Designing a minibinder for a phage head-tail connector protein

The starting design is a 69-residue minibinder that lays two helices against a mostly helical surface of its target, a phage gp6-like head-tail connector protein from Bacillales.

Target sequence: MEPSIALRTRLRRLLNEVIPAGGTEANTNFTDAELDLILTESVDLNAAASTGWLEKAGLLEGEIESYTTGNESYDLTSLKDKLNHAMVMANKYAEMSAAAAAKTASGVMLRVCPPKVL

Starting binder: QDDDLSSSAAGIILAFRRADSVFRALMRRARRRGLSPDDEGGEEFIRRALKRAFKLFLRFVRFFHHHHQ

Computed backbone of the complex, before any changes:
């Protein structure tokens, strides 16, 4: 889809990646350019949100790997919970995108059905 | 049972597609953040991204298995 400032802002909200007050994109996991790329590659906003959550899951897996290799005593439960949340959200938005596509296909088919007078 | 086996296959295929998307996302992110795939470390970077994608594949397999019922 064509990226825009409005769509990018919406995508940041769906990803929980809103730029904080007094902050910049550097305070988040995504630059504006990265979000525009995700929008460009996606069929709709829900698909873009699913892609963003999958990327966050990959980053969290990398964080867990780093602590595990380092023999750290950090509470990995918090990271694993965040990773599971990212997986849940990625699947939720993928299902919402698929459901929207199915609705559109059904609506189009109903519109193009022959009139009953035929 | 045949239904359980069919559900597992669908879940595995979906998990593979999710893991593939993770791998592609990690590769794109690394390129944009200044990691060059042509550098001496390029093969190791690809191996790390594949390892993470594979770990997420296993997580998604378990995730979809618990939700097939």
């Amino acid at each position: 889809m064509e990226p825009s400032i409005a769509l990018r802002t919406r995508l940041r909200r769906l990803l929980n990646e809103v730029i904080p007050a007094g902050g910049t994109e550097a305070n988040t996991n995504f630059t504006d350019a990265e979000l525009d790329l995700i929008l460009t590659e996606s069929v709709d906003l829900n698909a873009a949100a699913s892609t963003g959550w999958l990327e966050k899951a990959g980053l969290l897996e990398g964080e867990i790997e780093s602590y595990t290799t380092g023999n750290e005593s950090y509470d990995l439960t918090s990271l694993k919970d965040k990773l599971n949340h990212a997986m849940v959200m990625a699947n939720k938005y993928a299902e919402m995108s698929a459901a929207a596509a199915a609705k559109t296909a059904s609506g189009v088919m109903l519109r193009v059905c022959p009139p009953k007078v035929l | 049972q045949d239904d359980d086996l069919s559900s597992s296959a669908a879940g595995i295929i979906l998990a593979f597609r999710r893991a593939d998307s993770v791998f592609r996302a990690l590769m794109r992110r690394a390129r944009r953040r200044g990691l060059s795939p042509d550098d001496e470390g390029g093969e190791e970077f690809i191996r790390r991204a594949l390892k993470r994608a594979f770990k997420l594949f296993l997580r998604f397999v378990r995730f979809f298995h618990h939700h097939h019922q």

On the binder's first helix, R18, V22, A25 and L26 sit along the target's L54, E55 and G58, while R28, R29 and R33 pair with target glutamates. On the second helix, K51, R52 and R59 form salt bridges with the target's E61 and E65, L56 rests on its A57 and E61, and F60, F63 and F64 cover the patch formed by its L54, M87, V88 and N91.

All structures and binding outcomes here are computed, and none has been measured. Each step mutates the best design so far, called the reference.

What is the expected effect of R29→L, L56→V and F60→Y? They are expected to diminish binding greatly, leaving no reliable pose. Leucine cannot keep R29's salt bridges to the target's E34 and E55, valine shortens the side chain resting on the target's A57, and tyrosine brings a hydroxyl to its greasy L54 and M87. Any of these could be responsible.

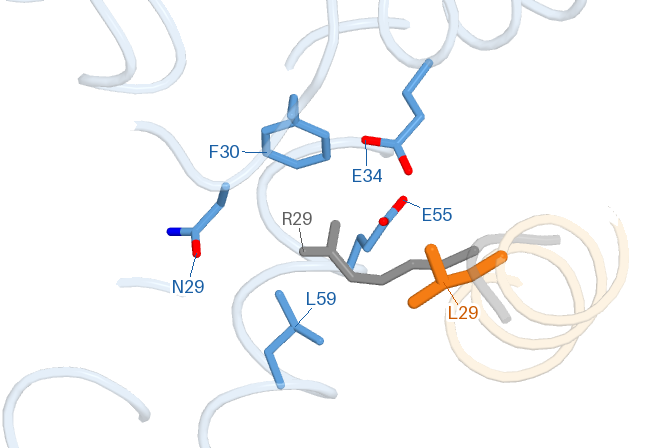
R29→L laid onto the earlier pose near the target's N29, E34, E55 and L59, with the old side chain gray, the new one orange and target residues blue. These views use one predicted model apiece and draw its polar contacts as dashes; the description keeps to bonds found in a majority of the models.

How does S6→R with S21→I stack up against the reference? It is predicted to fall behind. Position 6 has no steady contact either way. I21 rests on the target's L54, which serine only grazed, but the binder's L26 and F64 lose their packing on the target's G58 and N91. The local gain may not cover those losses.

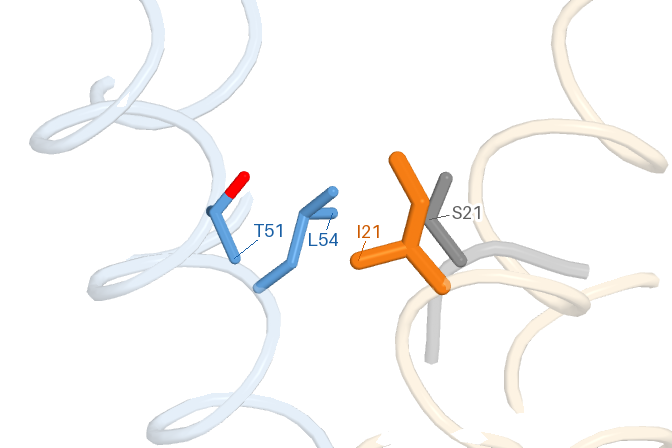
S21→I beside the target's T51 and L54.

Where does a variant with S6→R, R18→N and L56→I stand? It is modelled ahead of the reference, and all three mutations are carried forward. Position 6 still makes no steady contact. N18 stays on the target's L54 but gives up arginine's hydrogen bond to its N91. I56 keeps the target's A57 and E61 and also reaches L83, while the binder's R28 and F64 lose some packing. The wider hydrophobic contact may help, though no mutation is isolated.

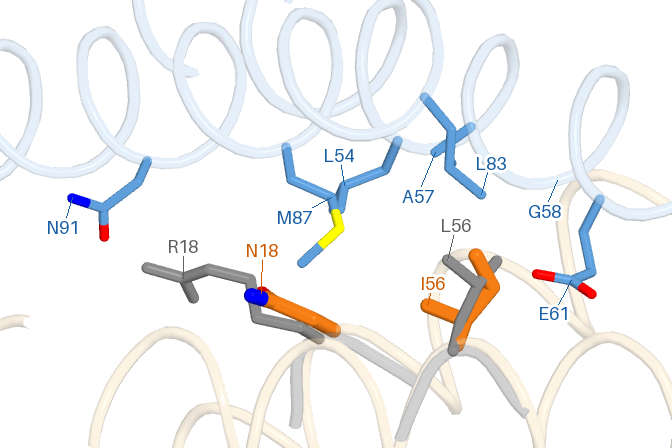
L56→I and R18→N among the target's L54, A57, E61, L83 and N91.

How does K55→P with F60→Y compare in affinity? It is predicted to fall far short, with no convincing placement. K55 lay against the target's E61, and proline probably disrupts the second helix as well as removing that contact. Tyrosine again adds a polar group where F60 met the target's L54 and M87, but its effect cannot be separated from proline's.

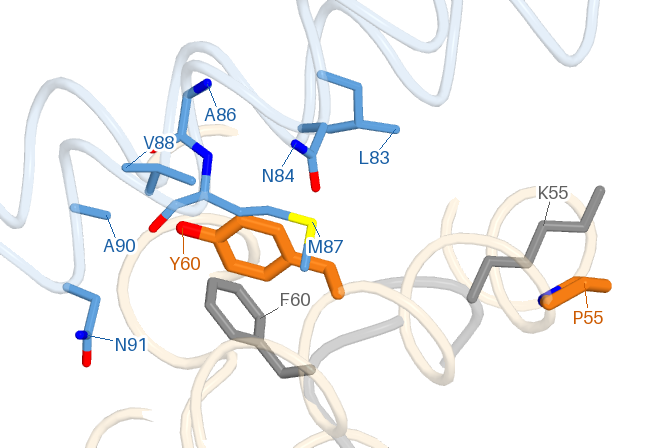
F60→Y and K55→P laid onto the earlier pose, with the target's L83, M87, V88 and N91.

What should V22→A and L26→R do to binding? They are expected to weaken it sharply, and no dependable pose emerges. Alanine trims the side chain that leaned on the target's L54. L26 only brushed the target's G58 and L59, but arginine puts a long, charged group beside these nonpolar residues. Both changes plausibly spoil the first helix's fit.

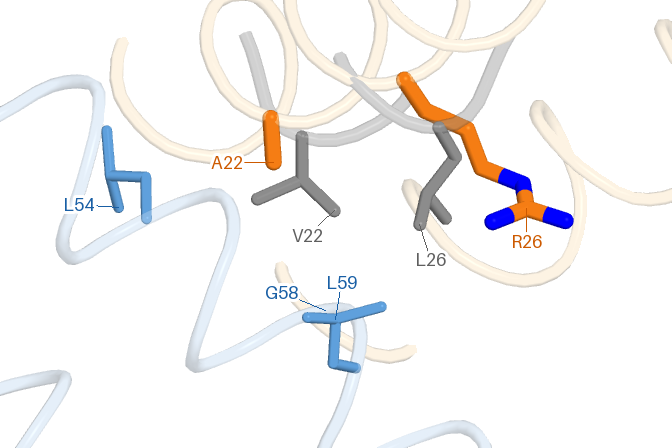
V22→A and L26→R near the target's L54, G58 and L59.

How does R59→Y with F63→E measure up? It lands far behind in predicted binding, and the pose shifts. R59 paired with the target's E61 and lay across L83 and M87, whereas tyrosine contacts L83 and hydrogen bonds to the backbone of the target's K80. F63 covered the target's M87, V88 and N91, but glutamate holds on to nothing. A charge probably suits that largely nonpolar patch poorly.

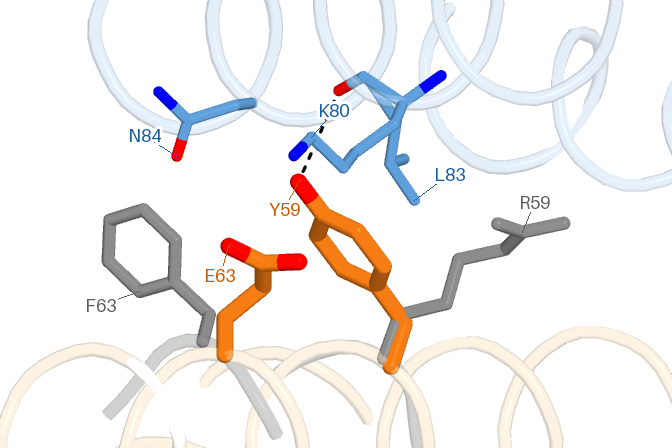
R59→Y and F63→E with the old binder laid onto the new pose, by the target's K80, L83 and N84.

Where does F64→Q alone leave the design? It is computed to be far behind the reference, without a trustworthy pose. F64 hardly touches the target's N91 in the reference, so the contacts do not explain this. The ring may support the binder's own fold.

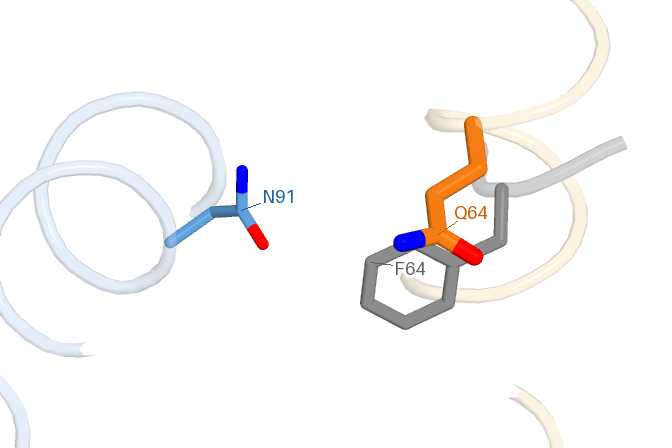
F64→Q next to the target's N91.

How does R59→L compare in affinity? It is predicted to fall well short. Leucine keeps the packing on the target's L83 and M87 but loses the salt bridge to E61, which the binder's K55 picks up instead. In this version of the binder, arginine seems valuable for offering both a greasy stem and a charged tip.

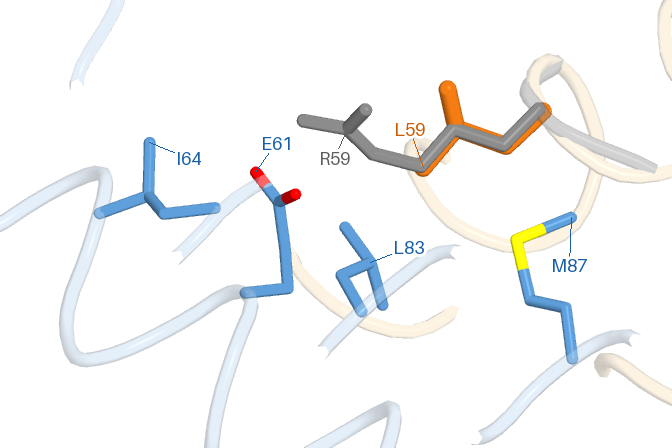
R59→L among the target's E61, I64, L83 and M87.

What is the expected effect of R52→I? It should enhance binding, according to the prediction, and joins the reference. Arginine's salt bridge to the target's E65 goes, but isoleucine keeps the contacts with E61 and G62 and adds G58. Glycines leave a helix's backbone exposed, which likely suits a compact hydrophobic side chain. The binder's R48 also gains hydrogen bonds to the target's S66 and G62 backbone, and K51 settles against the target's E65.

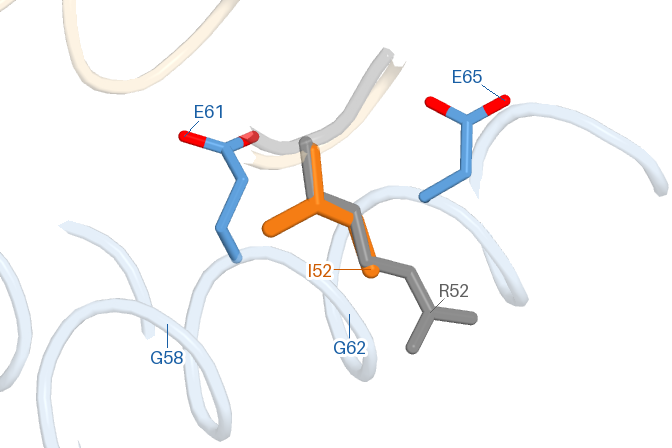
R52→I with the target's G58, E61, G62 and E65.

How do R29→W, R32→E and K55→W stack up? They are modelled far behind, with no credible pose. The tryptophans remove R29's salt bridge to the target's E55, its hydrogen bond to the target's N29 backbone, and K55's salt bridge to the target's E65. Glutamate at 32 would face the target's own E34. Losing three positive charges against an acidic surface is a likely cause.

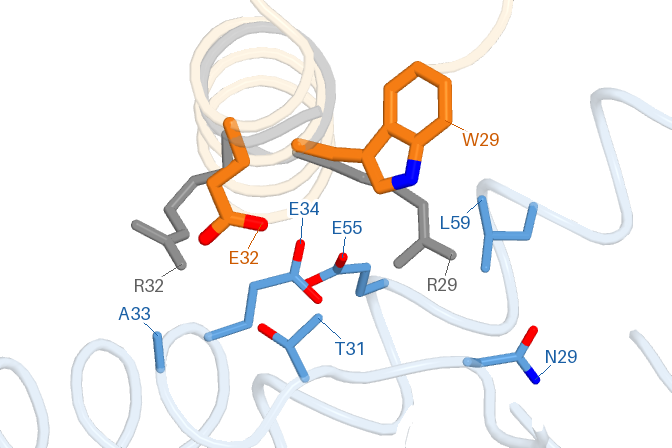
R29→W and R32→E laid onto the earlier pose near the target's N29, E34, E55 and L59.

Where does K51→F with F60→V stand? Its predicted binding is far below the reference's, and the binder shifts. F51 still lies on the target's E65 but cannot pair with its charge. V60 scarcely reaches the target's L54 and M87, which the larger ring covered. New contacts along the first helix apparently do not compensate.

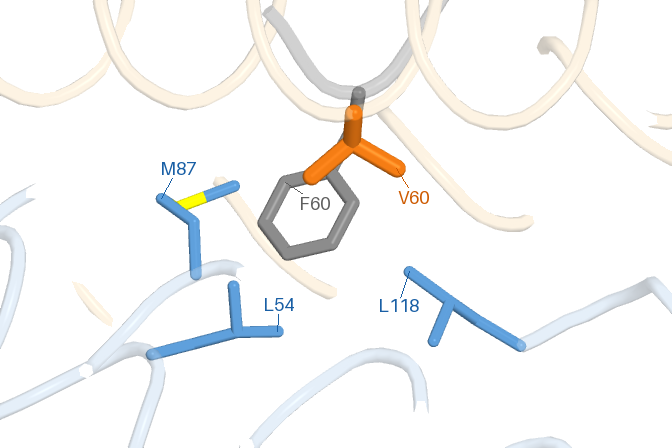
F60→V with the old binder laid onto the new pose, near the target's L54 and M87.

How does S21→I with A25→M compare in affinity? It is predicted to outperform the reference, and both mutations are kept. I21 again packs against the target's L54. Alanine at 25 met only the target's E55, while methionine extends to G58 and L59. The binder's V22 and I56 now touch the target's G58 as I52 leaves it, and R29 switches its salt bridge from the target's E55 to E34. Since S21→I appeared earlier in a variant that fell behind, methionine or the changed background may be what matters.

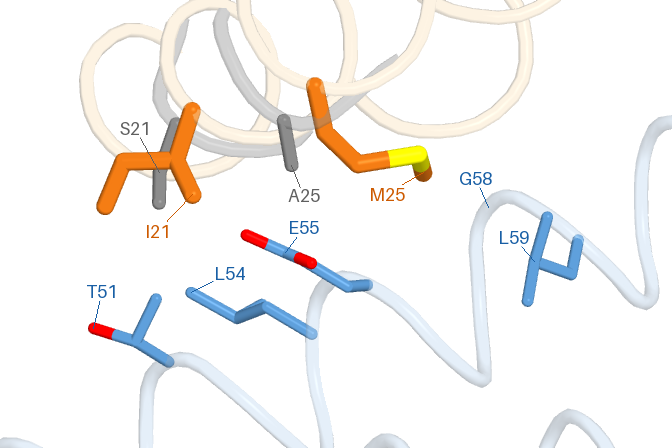
A25→M and S21→I along the target's L54, E55, G58 and L59.

What should R28→Q and F64→I do? They are expected to diminish binding. By now R28 lies on the target's L37 and pairs with E55, whereas glutamine loses the salt bridge and only skims L37. I64 loses phenylalanine's faint contact with the target's N91. The missing charge pair is the more visible cost, but position 64 has already proved sensitive.

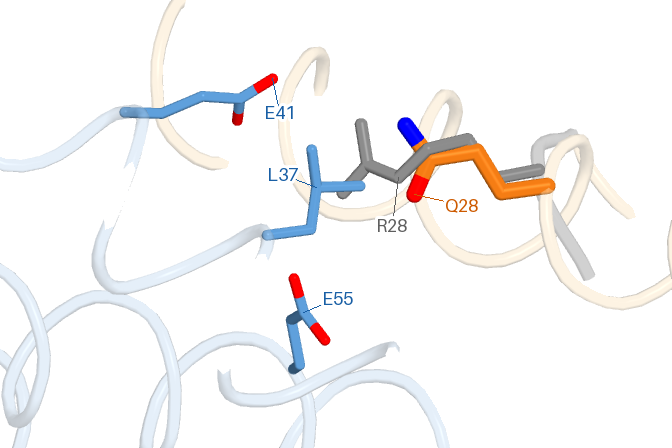
R28→Q near the target's L37, E41 and E55.

How do I56→E, F60→M and F63→Y fare against the reference? They come out behind in the prediction. E56 swaps snug packing on the target's A57, G58 and E61 for a negative charge close to E61. M60 lets go of the target's L54 and M87. Y63 keeps the target's N91 and gains a hydrogen bond to E95, but leaves M87 and V88. Repulsion and lost hydrophobic cover probably outweigh the new polar contacts.

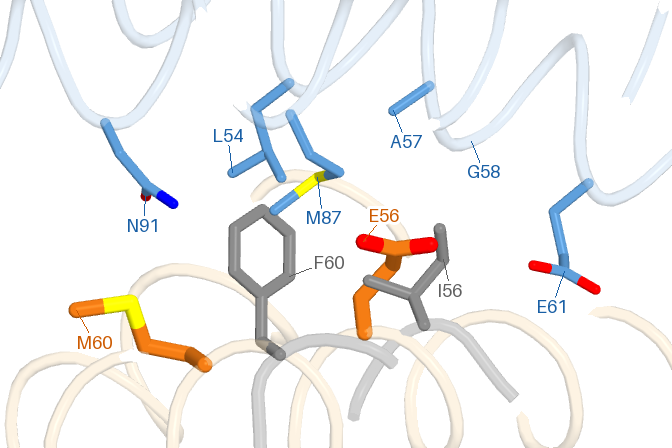
I56→E and F60→M among the target's L54, A57, E61, M87 and N91.

Where does a variant with D3→A, K51→R and H67→K stand? It is modelled level with the reference, which stays unchanged. Position 3 has no steady contact, and R51 engages the target's E65 as lysine did. K67 adds a salt bridge to the target's E95 where histidine had no lasting contact, perhaps offset as the binder's R48 and K55 lose bonds to the target's S66 and E65.

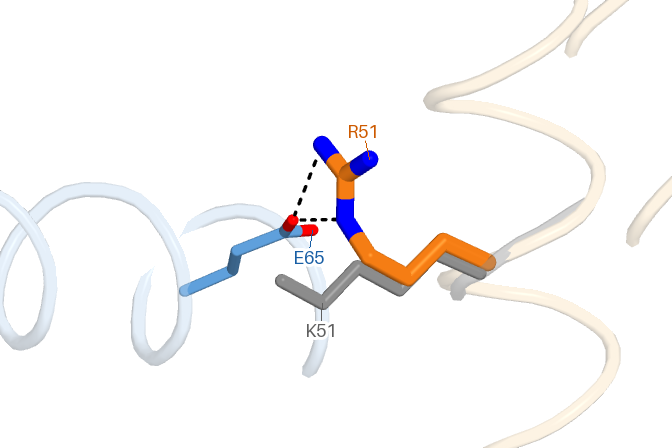
K51→R beside the target's E65.

How does S7→L with K51→R and H67→K compare in affinity? It is predicted to match the reference closely and is not adopted. Position 7 makes no steady contact before or after. R51 again pairs with the target's E65 and K67 with its E95, this time with no losses elsewhere, suggesting that the extra salt bridge adds little here.

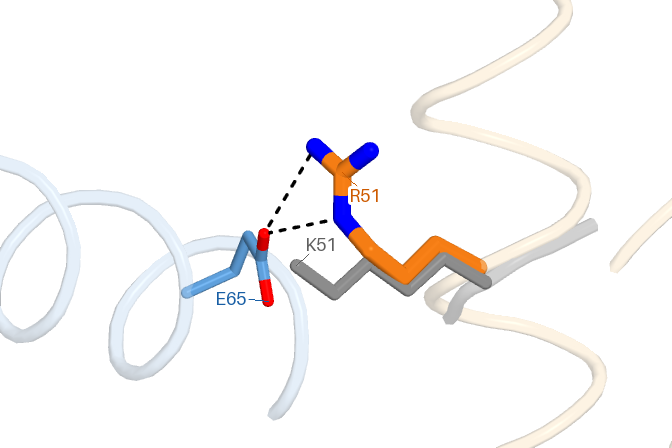
K51→R with the target's E65.

What is the expected effect of R17→S, R59→L and H67→K? They are expected to make essentially no difference, so the reference stands. Neither residue at 17 holds the target. L59 of the binder keeps the target's L83 and M87 but loses E61, while K67 pairs with the target's E95. R59→L was very costly on its own earlier, so either the accompanying mutations or the packing gained since then may cushion the loss.

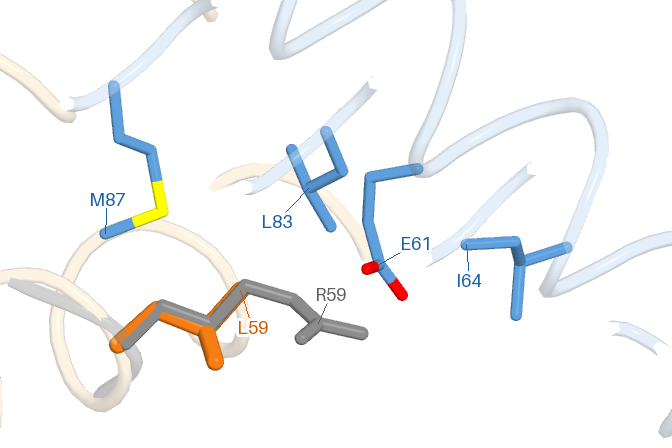
R59→L with the target's E61, I64, L83 and M87.

The best design overall carries S6→R, R18→N, S21→I, A25→M, R52→I and L56→I. It is predicted to bind far better than the start, with a confidently modelled interface.

Final binder: QDDDLRSSAAGIILAFRNADIVFRMLMRRARRRGLSPDDEGGEEFIRRALKIAFKIFLRFVRFFHHHHQ

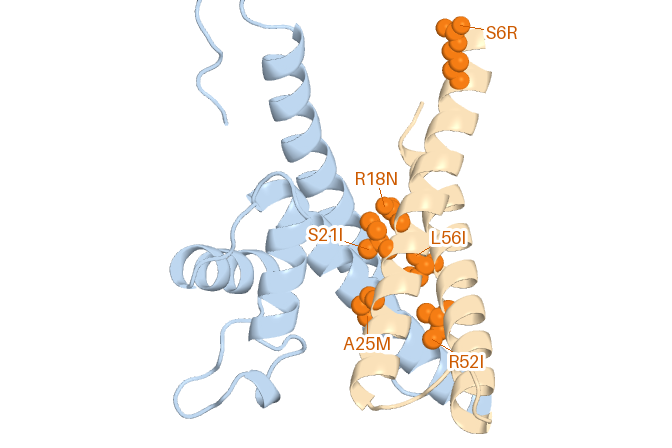
The final complex, with the target pale blue, the binder pale orange and side chains that differ from the start as orange spheres.

Against this target, the predictions favor a hydrophobic center bordered by positive charge. The binder's I21, V22, M25, I52 and I56 cover the target helix from L54 to G62, with the clearest single gain coming from isoleucine at 52. F60 and F63 cover the target's L54, M87, V88 and N91, and every variant replacing either fared worse, though always alongside other mutations. F64 is worth keeping despite its slight contact.

Around that center, the predictions favor arginine at binder positions 28, 29 and 32 for the target's E55 and E34, lysine or arginine at 51 and lysine at 55 for its E65, and arginine at 48 for its S66 and G62. Arginine is also the safer choice at 59, facing the target's E61, although leucine is tolerated in one setting. They argue against acidic side chains facing the target's glutamates or its hydrophobic patch, proline within the second helix, and smaller side chains at 22 or 60.